Client: A glutamate sits mid-helix among several others on my target, V-type ATP synthase subunit F from unclassified Candidatus Heimdallarchaeota. How does my antibody Fv meet it?

Target: MSNLESSKKAFVIGARETVRGFNLIGVPGQEVFTPEETLEKLEETLQENYSLIILSASAIIGIEDTLEHIRLENATPIIVLSDVNAKIDPRELETKFRKFIGY

Starting Fv: VH: EVQLVESGGGLVQPGGSLRLSCAASGYIKLNSYMNWVRQAPGKGLEWVGDIFLHGDTINYNQNFKDRFTISRDKSKNTAYLQMNSLRAEDTAVYYCARSAFSFKTGILIDYWGQGTLVTVSS VL: DIQMTQSPSSLSASVGDRVTITCRASESLYYSGKNRLNWFQQKPGKAPKLLIYSATSLASGVPSRFSGSGSGTDFTLTISSLQPEDFATYYCHQRIGDSSAFGQGTKVEIK

Backbone model:
């Protein structure tokens, strides 16, 4: 029971508005500014017991091929979401997020 | 452990061209760049540029951008330095060097090849 | 373009001396929470070897007689008690954003 619950959490890596939006609904994250920061944080996060990793689309520009190799080598689901460029309604974000993690 | 081997150096006439290769063996960490650094006889180190091995970024020292091109083979850990319109002052040992990013270190050179000599002489 | 200037260009010293080498950058090297200044040692005929990263952090296997200090634009490498194997050329180096540069080097010679 506790192992399953501890492994069901998500982590977000990406642009400021995307990370802050997910933080508002209780999802931890890290803002990144360069492709190498994205890859470093992704590698660190894959070593932790998260059930889902969320990447903002802007954070993977120029490393899409490398991301596909990472997906093939790891069991943790990695999803890419369009960046948010305006104030996020937490209820809308939570609905979207539930679609990806389930209950 | 990473090992870097440069090749392609030699004697070339002024105005000529030469392509250097840098082959990496062993595990290459994500967030790695391959750097070209040269050193003329009796002179200091001069950064030529780098290429991100896990993405599309290439960076140049402004002094070389018009004559030198950095590229890589995406199917293996090999980087290239294409040098055109060579001059006597381009005579140097050319090193390849791997750098890697971490939040602790930033982008840091931590492995060097042994260098390959390019001599530009008439 | 960040220019890196070392001083002195060369120095002569005896075993046991305290040696200080300075490096000045034309712009601040404070980036992502740290001063992104590295020090390398190079002996004749050999590739450079990392001594110090992030201005003050000793690389693995580097003796504790080496230390780095400074912030912003002004940095110092100190060798507290020079040993015979420390006669070499020393370079400061920065890598920030899309920029990279070495200082011109400081040659440390036996007196």
């Amino acid at each position: 029971m506790s192992n399953l619950e501890s492994s069901k959490k998500a982590f977000v890596i990406g642009a400021r508005e995307t990370v802050r939006g997910f933080n508002l609904i209780g999802v931890p994250g890290q803002e990144v500014f360069t492709p190498e920061e994205t890859l470093e944080k992704l590698e660190e996060t894959l070593q932790e017991n998260y059930s889902l990793i969320i990447l903002s689309a802007s954070a993977i520009i120029g490393i899409e091929d490398t991301l596909e190799h990472i997906r093939l080598e790891n069991a943790t689901p990695i999803i890419v979401l369009s960046d948010v460029n305006a104030k996020i309604d937490p209820r809308e974000l939570e609905t979207k997020f539930r679609k990806f993690i389930g209950y | 452990e990473v090992q870097l081997v440069e090749s392609g150096g030699g004697l070339v006439q002024p105005g000529g061209s030469l392509r250097l290769s840098c082959a990496a063996s062993g595990y290459i960490k994500l967030n790695s760049y391959m750097n070209w650094v040269r050193q003329a006889p009796g002179k200091g180190l001069e950064w030529v540029g780098d290429i991100f091995l896990h993405g599309d970024t290439i960076n140049y020292n402004q002094n070389f951008k018009d004559r030198f091109t950095i590229s890589r083979d995406k199917s293996k850990n090999t980087a290239y330095l294409q040098m055109n319109s060579l001059r006597a002052e381009d005579t140097a040992v050319y090193y390849c060097a791997r750098s890697a990013f971490s939040f602790k270190t930033g982008i840091l050179i931590d492995y060097w090849g042994q260098g390959t000599l390019v001599t530009v002489s008439s | 373009d960040i220019q890196m200037t070392q001083s002195p260009s060369s120095l002569s010293a005896s075993v046991g001396d305290r040696v200080t080498i300075t490096c000045r950058a034309s712009e601040s090297l404070y980036y992502s929470g740290k001063n992104r200044l590295n020090w390398f040692q190079q002996k004749p005929g050999k590739a450079p070897k990392l001594l110090i990263y992030s201005a003050t952090s000793l690389a693995s296997g580097v003796p504790s007689r080496f230390s780095g200090s400074g912030s912003g634009t002004d940095f110092t490498l100190t060798i507290s008690s020079l040993q015979p194997e420390d006669f070499a050329t020393y370079y400061c180096h920065q890598r920030i954003g899309d920029s990279s540069a070495f200082g011109q080097g400081t040659k440390v010679e036996i007196k």

Consultant: That is target Glu40, numbering each chain sequentially rather than by an antibody scheme. All structures and binding changes here come from prediction, not laboratory measurement. Heavy Lys29 forms a salt bridge with Glu40, heavy Asn31 hydrogen-bonds to it, and heavy Phe101 and Phe103 lie against it. Heavy Tyr33 hydrogen-bonds to target Glu36, while CDR-H2 reaches target Gly62, Ile63 and Thr66.

Client: What does heavy Ala100Arg/Thr105Ser do?

Consultant: It scores above the start and becomes the parent sequence. Neither CDR-H3 position had a steady contact. Arg100 now takes over the salt bridge to target Glu40 from heavy Lys29, while Ser105 stays unengaged. The arginine is a plausible cause, but this step doesn't separate the replacements.

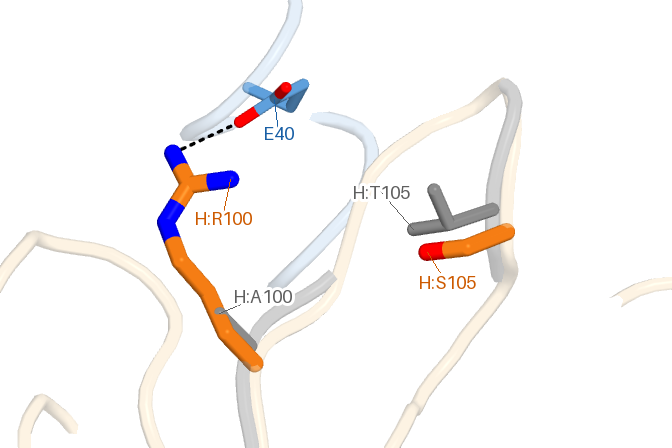
Heavy Ala100Arg/Thr105Ser near target Glu40, with old side chains gray, new ones orange and target residues blue. Throughout, dashed lines are the polar contacts of just the one model drawn; the discussion ignores those that don't recur across predictions.

Client: And heavy Phe101Ala/Ser102Asp?

Consultant: It ranks far lower, with no reliable placement on the target. Alanine removes a ring covering target Glu36, Glu37 and Glu40, and aspartate puts negative charge where serine grazed Glu40. Either could hurt.

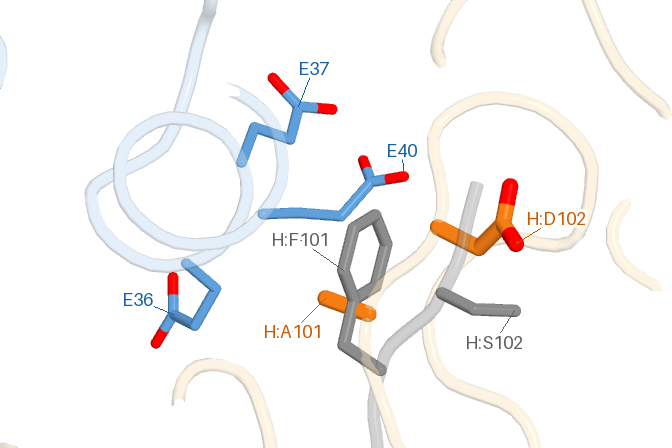
Heavy Phe101Ala/Ser102Asp with target Glu36, Glu37 and Glu40.

Client: What about heavy His54Met/Phe101Tyr?

Consultant: This is expected to reduce affinity sharply, and the complex becomes uncertain. His54 bonded to target Thr66 through its backbone, which methionine could also do. Tyrosine adds a hydroxyl that may not fit against the helix, but the contacts don't settle the cause.

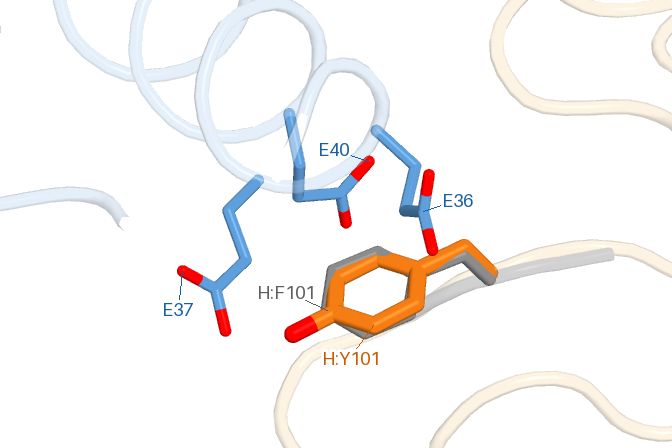
Heavy Phe101Tyr, overlaid on the earlier pose, with target Glu36, Glu37 and Glu40.

Client: How does heavy His54Tyr/Phe103Val fare?

Consultant: It scores far below the parent sequence, without a dependable pose. Phe103 spanned target Glu37, Glu40, Lys41 and Glu44. A short, branched valine probably cannot cover that stretch, though position 54 changes too.

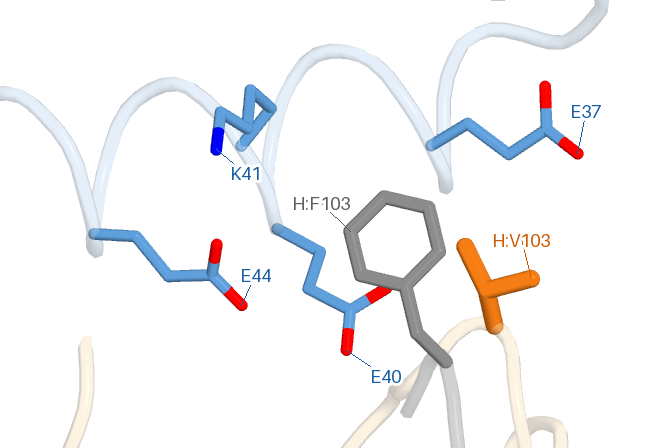
Heavy Phe103Val with target Glu37, Glu40, Lys41 and Glu44.

Client: And heavy His54Leu/Phe103Leu?

Consultant: That also ranks far lower, and no convincing complex emerges. Leucine keeps position 103 hydrophobic but lacks a flat face to lay across the target's glutamate and lysine side chains. Losing the ring at 54 may contribute.

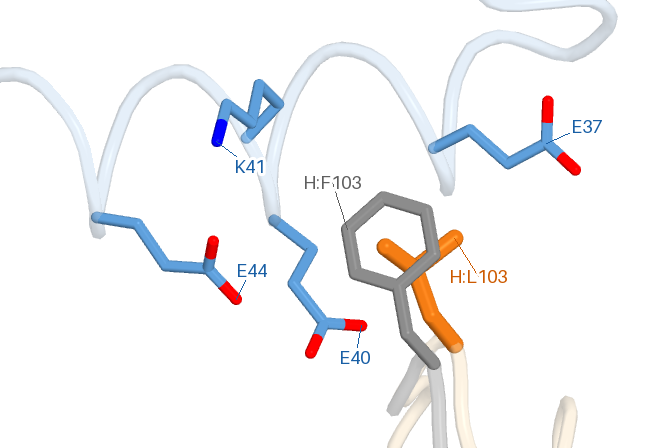
Heavy Phe103Leu with target Glu37, Glu40, Lys41 and Glu44.

Client: What happens with heavy Gly55Tyr/Phe101Leu?

Consultant: The pair is expected to reduce affinity greatly, leaving the pose unresolved. Gly55 skimmed target Gly62, Ile63 and Thr66, where tyrosine may be too bulky, and leucine gives up the aromatic surface at 101.

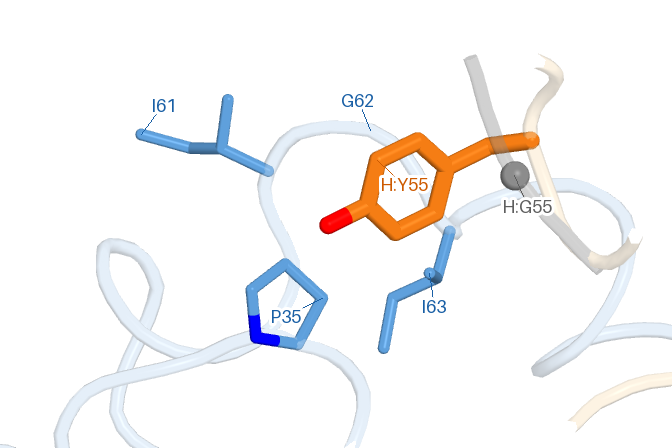
Heavy Gly55Tyr, overlaid on the earlier pose, with target Pro35, Gly62 and Ile63.

Client: And heavy Gly55Ala/Asp56Leu?

Consultant: It scores far below the parent sequence. Ala55 still brushes the target loop, but Leu56 loses aspartate's packing and backbone-to-backbone hydrogen bond with target Gly62. Heavy Asn31 also loses its bond to target Glu36. Neither new packing elsewhere nor removing a negative charge near target Glu64 compensates, suggesting that this turn's shape matters.

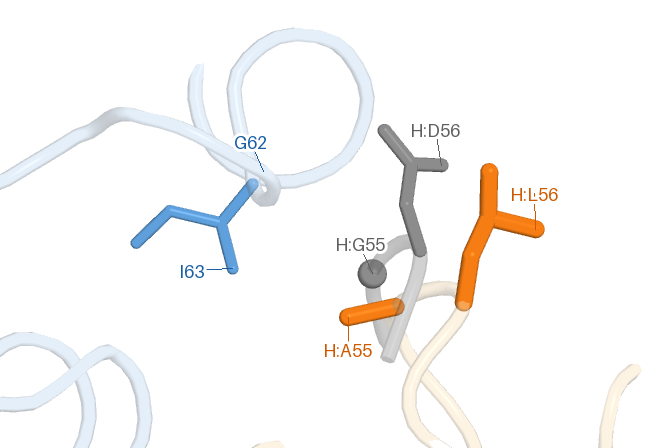
Heavy Gly55Ala/Asp56Leu with target Gly62 and Ile63.

Client: What of heavy Phe52Leu/Phe101Arg?

Consultant: It ranks far lower, with no trustworthy arrangement. Both rings rested on target Glu36, and Phe52 also met Leu39. Arginine complements the acidic helix in charge, but apparently that cannot offset losing both rings.

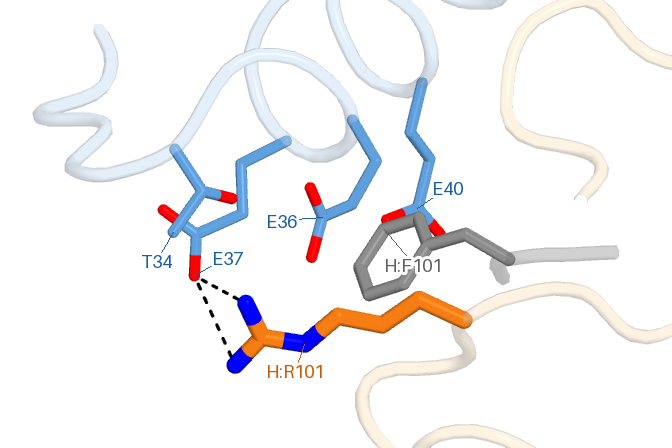
Heavy Phe101Arg with target Thr34, Glu36, Glu37 and Glu40.

Client: And heavy Phe101Val/Ile107Val?

Consultant: This step scores far below the parent sequence, and its placement is unclear. Ile107 only grazed target Glu36, so the loss of Phe101's broad packing is the likelier explanation, though it isn't isolated.

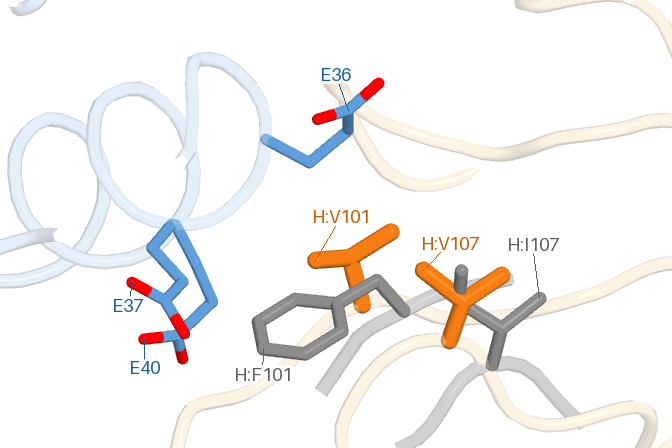
Heavy Phe101Val/Ile107Val with target Glu36, Glu37 and Glu40.

Client: How about heavy Tyr33Trp/Gly55Arg?

Consultant: It is expected to reduce affinity steeply, with no settled pose. Tryptophan removes the tyrosine that hydrogen-bonded to target Glu36, and arginine replaces a flexible glycine beside the target loop. Either might crowd the interface.

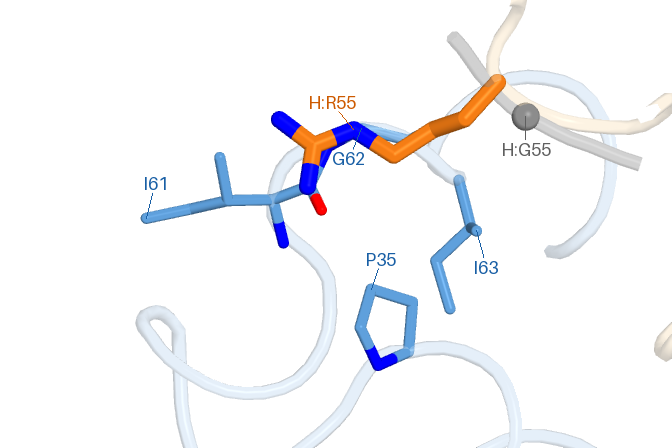
Heavy Gly55Arg, overlaid on the earlier pose, with target Pro35, Gly62 and Ile63.

Client: And heavy Asn31Ser/Tyr33His?

Consultant: This pair is expected to enhance affinity and joins the parent sequence. Ser31 gives up the bond to target Glu36's backbone but keeps the one to Glu40 and nestles against both. His33 keeps a hydrogen bond to Glu36 and adds packing. Heavy Tyr27 now engages target Glu43, and the Glu40 salt bridge returns from heavy Arg100 to Lys29. Smaller polar residues may let CDR-H1 sit more snugly.

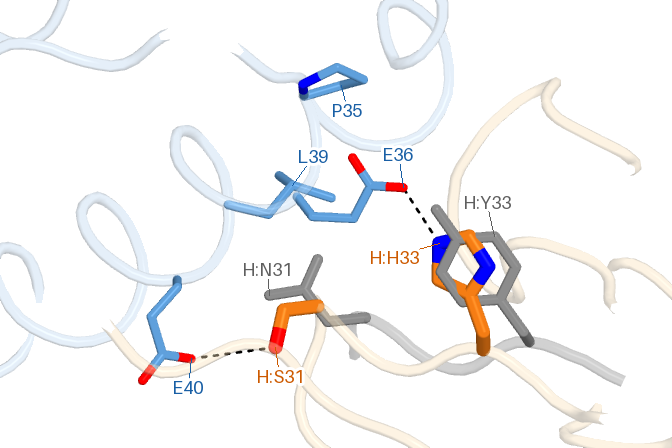
Heavy Asn31Ser/Tyr33His with target Pro35, Glu36, Leu39 and Glu40.

Client: What does heavy Ser31Arg/Phe103His do?

Consultant: It ranks far lower. Arg31 forms salt bridges with target Glu40 and Glu43, and His103 hydrogen-bonds to Glu40. However, phenylalanine's packing against target Gln30, Glu37 and Lys41 disappears, as do the contacts of heavy Tyr27 and Lys29. The new polar bonds seem not to repay those losses.

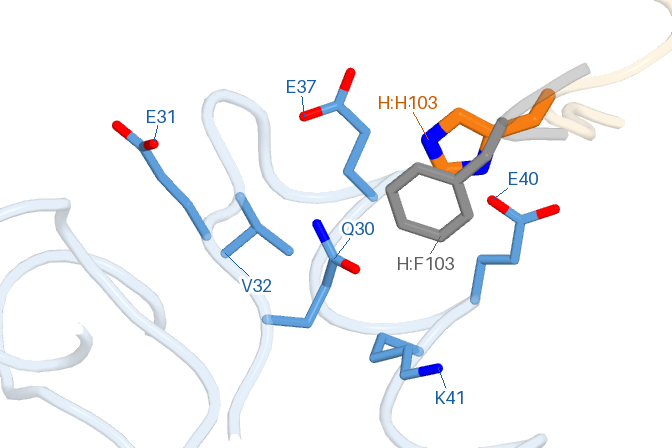
Heavy Phe103His with target Gln30, Glu37, Glu40 and Lys41.

Client: And heavy Phe101Ala/Phe103Leu?

Consultant: That scores far below the parent sequence. Ala101 reaches only target Glu36, and Leu103 only Gln30 and Glu37. Neither covers target Glu40 any longer, which supports a need for broad rings here.

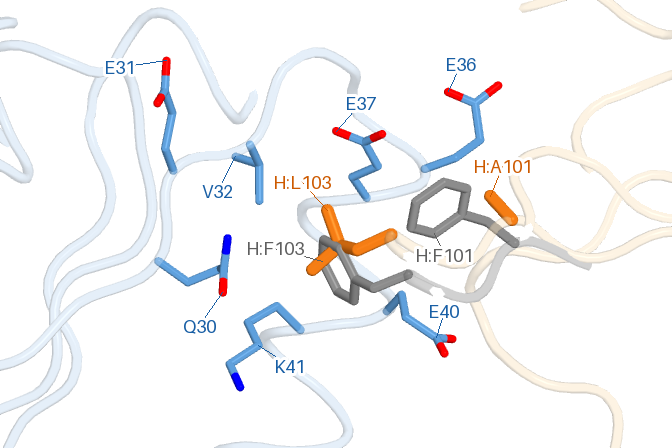
Heavy Phe101Ala/Phe103Leu with target Gln30, Glu36, Glu37, Glu40 and Lys41.

Client: What about heavy Phe52Trp?

Consultant: This replacement alone is expected to reduce affinity greatly, and no reliable complex remains. Phenylalanine fitted among target Pro35, Glu36, Leu39 and Ile63, a largely hydrophobic patch that may be too tight for tryptophan.

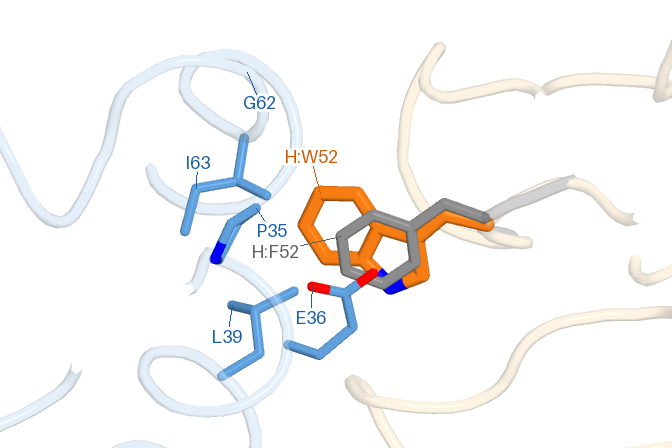
Heavy Phe52Trp, overlaid on the earlier pose, with target Pro35, Glu36, Leu39 and Ile63.

Client: And heavy Lys29Tyr?

Consultant: It ranks about level, so the parent sequence stays. Tyrosine loses the salt bridge to target Glu40 and merely brushes Glu43. Heavy Arg100 picks up the bridge, which probably cushions the loss.

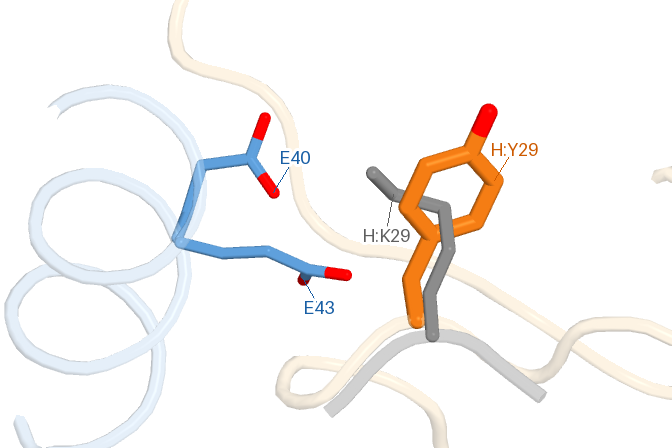
Heavy Lys29Tyr with target Glu40 and Glu43.

Client: How does heavy His54Tyr fare alone?

Consultant: It ranks higher and enters the parent sequence. Tyrosine keeps histidine's backbone hydrogen bond and packing with target Thr66, while heavy Phe101 slips off target Glu36, so the contacts don't explain the gain. The result points to Phe103Val as the problem in the earlier pairing, although the parent sequence has since changed.

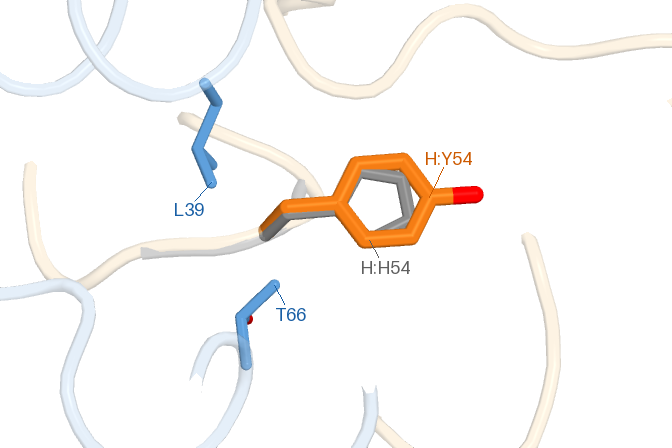
Heavy His54Tyr with target Leu39 and Thr66.

Client: And heavy Ser31Ile/Tyr54His?

Consultant: It scores far below the parent sequence. Isoleucine has no hydroxyl and loses serine's contacts with target Glu36 and Glu40. Heavy Tyr27, Lys29 and Leu30 each lose a contact too. His54 keeps the bond to target Thr66 but undoes the previous gain, so both replacements probably contribute.

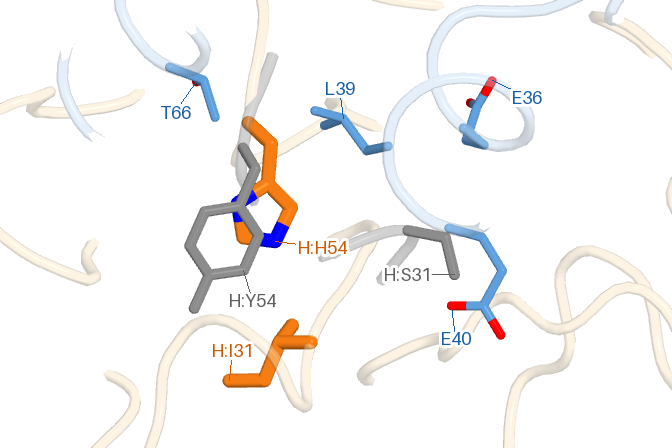
Heavy Ser31Ile/Tyr54His with target Glu36, Leu39, Glu40 and Thr66.

Client: What about heavy Tyr27Arg/Lys29Gly?

Consultant: It scores about the same and isn't carried forward. Arg27 loses tyrosine's hold on target Glu43, and Gly29 cannot form the salt bridge to Glu40. Heavy Arg100 again supplies it, suggesting that these two side chains are dispensable in its presence.

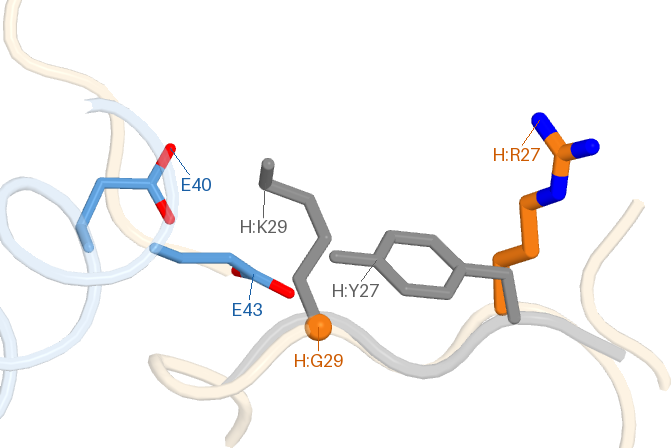
Heavy Tyr27Arg/Lys29Gly with target Glu40 and Glu43.

Client: Which design comes out best?

Consultant: The one carrying heavy Asn31Ser/Tyr33His/His54Tyr/Ala100Arg/Thr105Ser. It ranks far higher than the start, with a confidently predicted interface made by the heavy chain rather than the light.

Final Fv: VH: EVQLVESGGGLVQPGGSLRLSCAASGYIKLSSHMNWVRQAPGKGLEWVGDIFLYGDTINYNQNFKDRFTISRDKSKNTAYLQMNSLRAEDTAVYYCARSRFSFKSGILIDYWGQGTLVTVSS VL: DIQMTQSPSSLSASVGDRVTITCRASESLYYSGKNRLNWFQQKPGKAPKLLIYSATSLASGVPSRFSGSGSGTDFTLTISSLQPEDFATYYCHQRIGDSSAFGQGTKVEIK

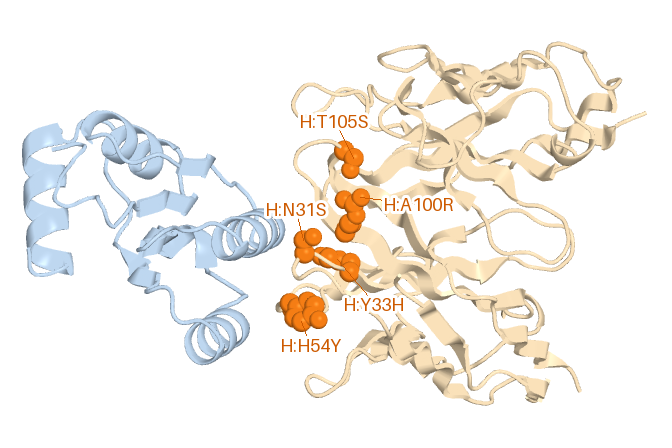
The whole final complex, with the target pale blue, the binder pale orange and side chains that differ from the start as orange spheres.

Client: So what does this target want from a binder?

Consultant: The predictions favor aromatic packing along its acidic helix, supported by compact hydrogen-bonding residues. That means phenylalanines at heavy 101 and 103 over target Glu37 and Glu40, though neither is ever replaced alone, and another at heavy 52 by target Leu39 and Ile63. They favor heavy Ser31 and His33 together, facing target Glu40 and Glu36, with heavy Tyr54 at target Thr66 and the heavy Gly55–Asp56 turn at target Gly62. Either heavy Lys29 or Arg100 appears able to give Glu40 a positive partner.

They disfavor tryptophan at heavy 52. Judging from paired replacements, they also disfavor bulk at heavy 31 or 55, and trading the CDR-H3 phenylalanines for smaller, more polar or charged side chains.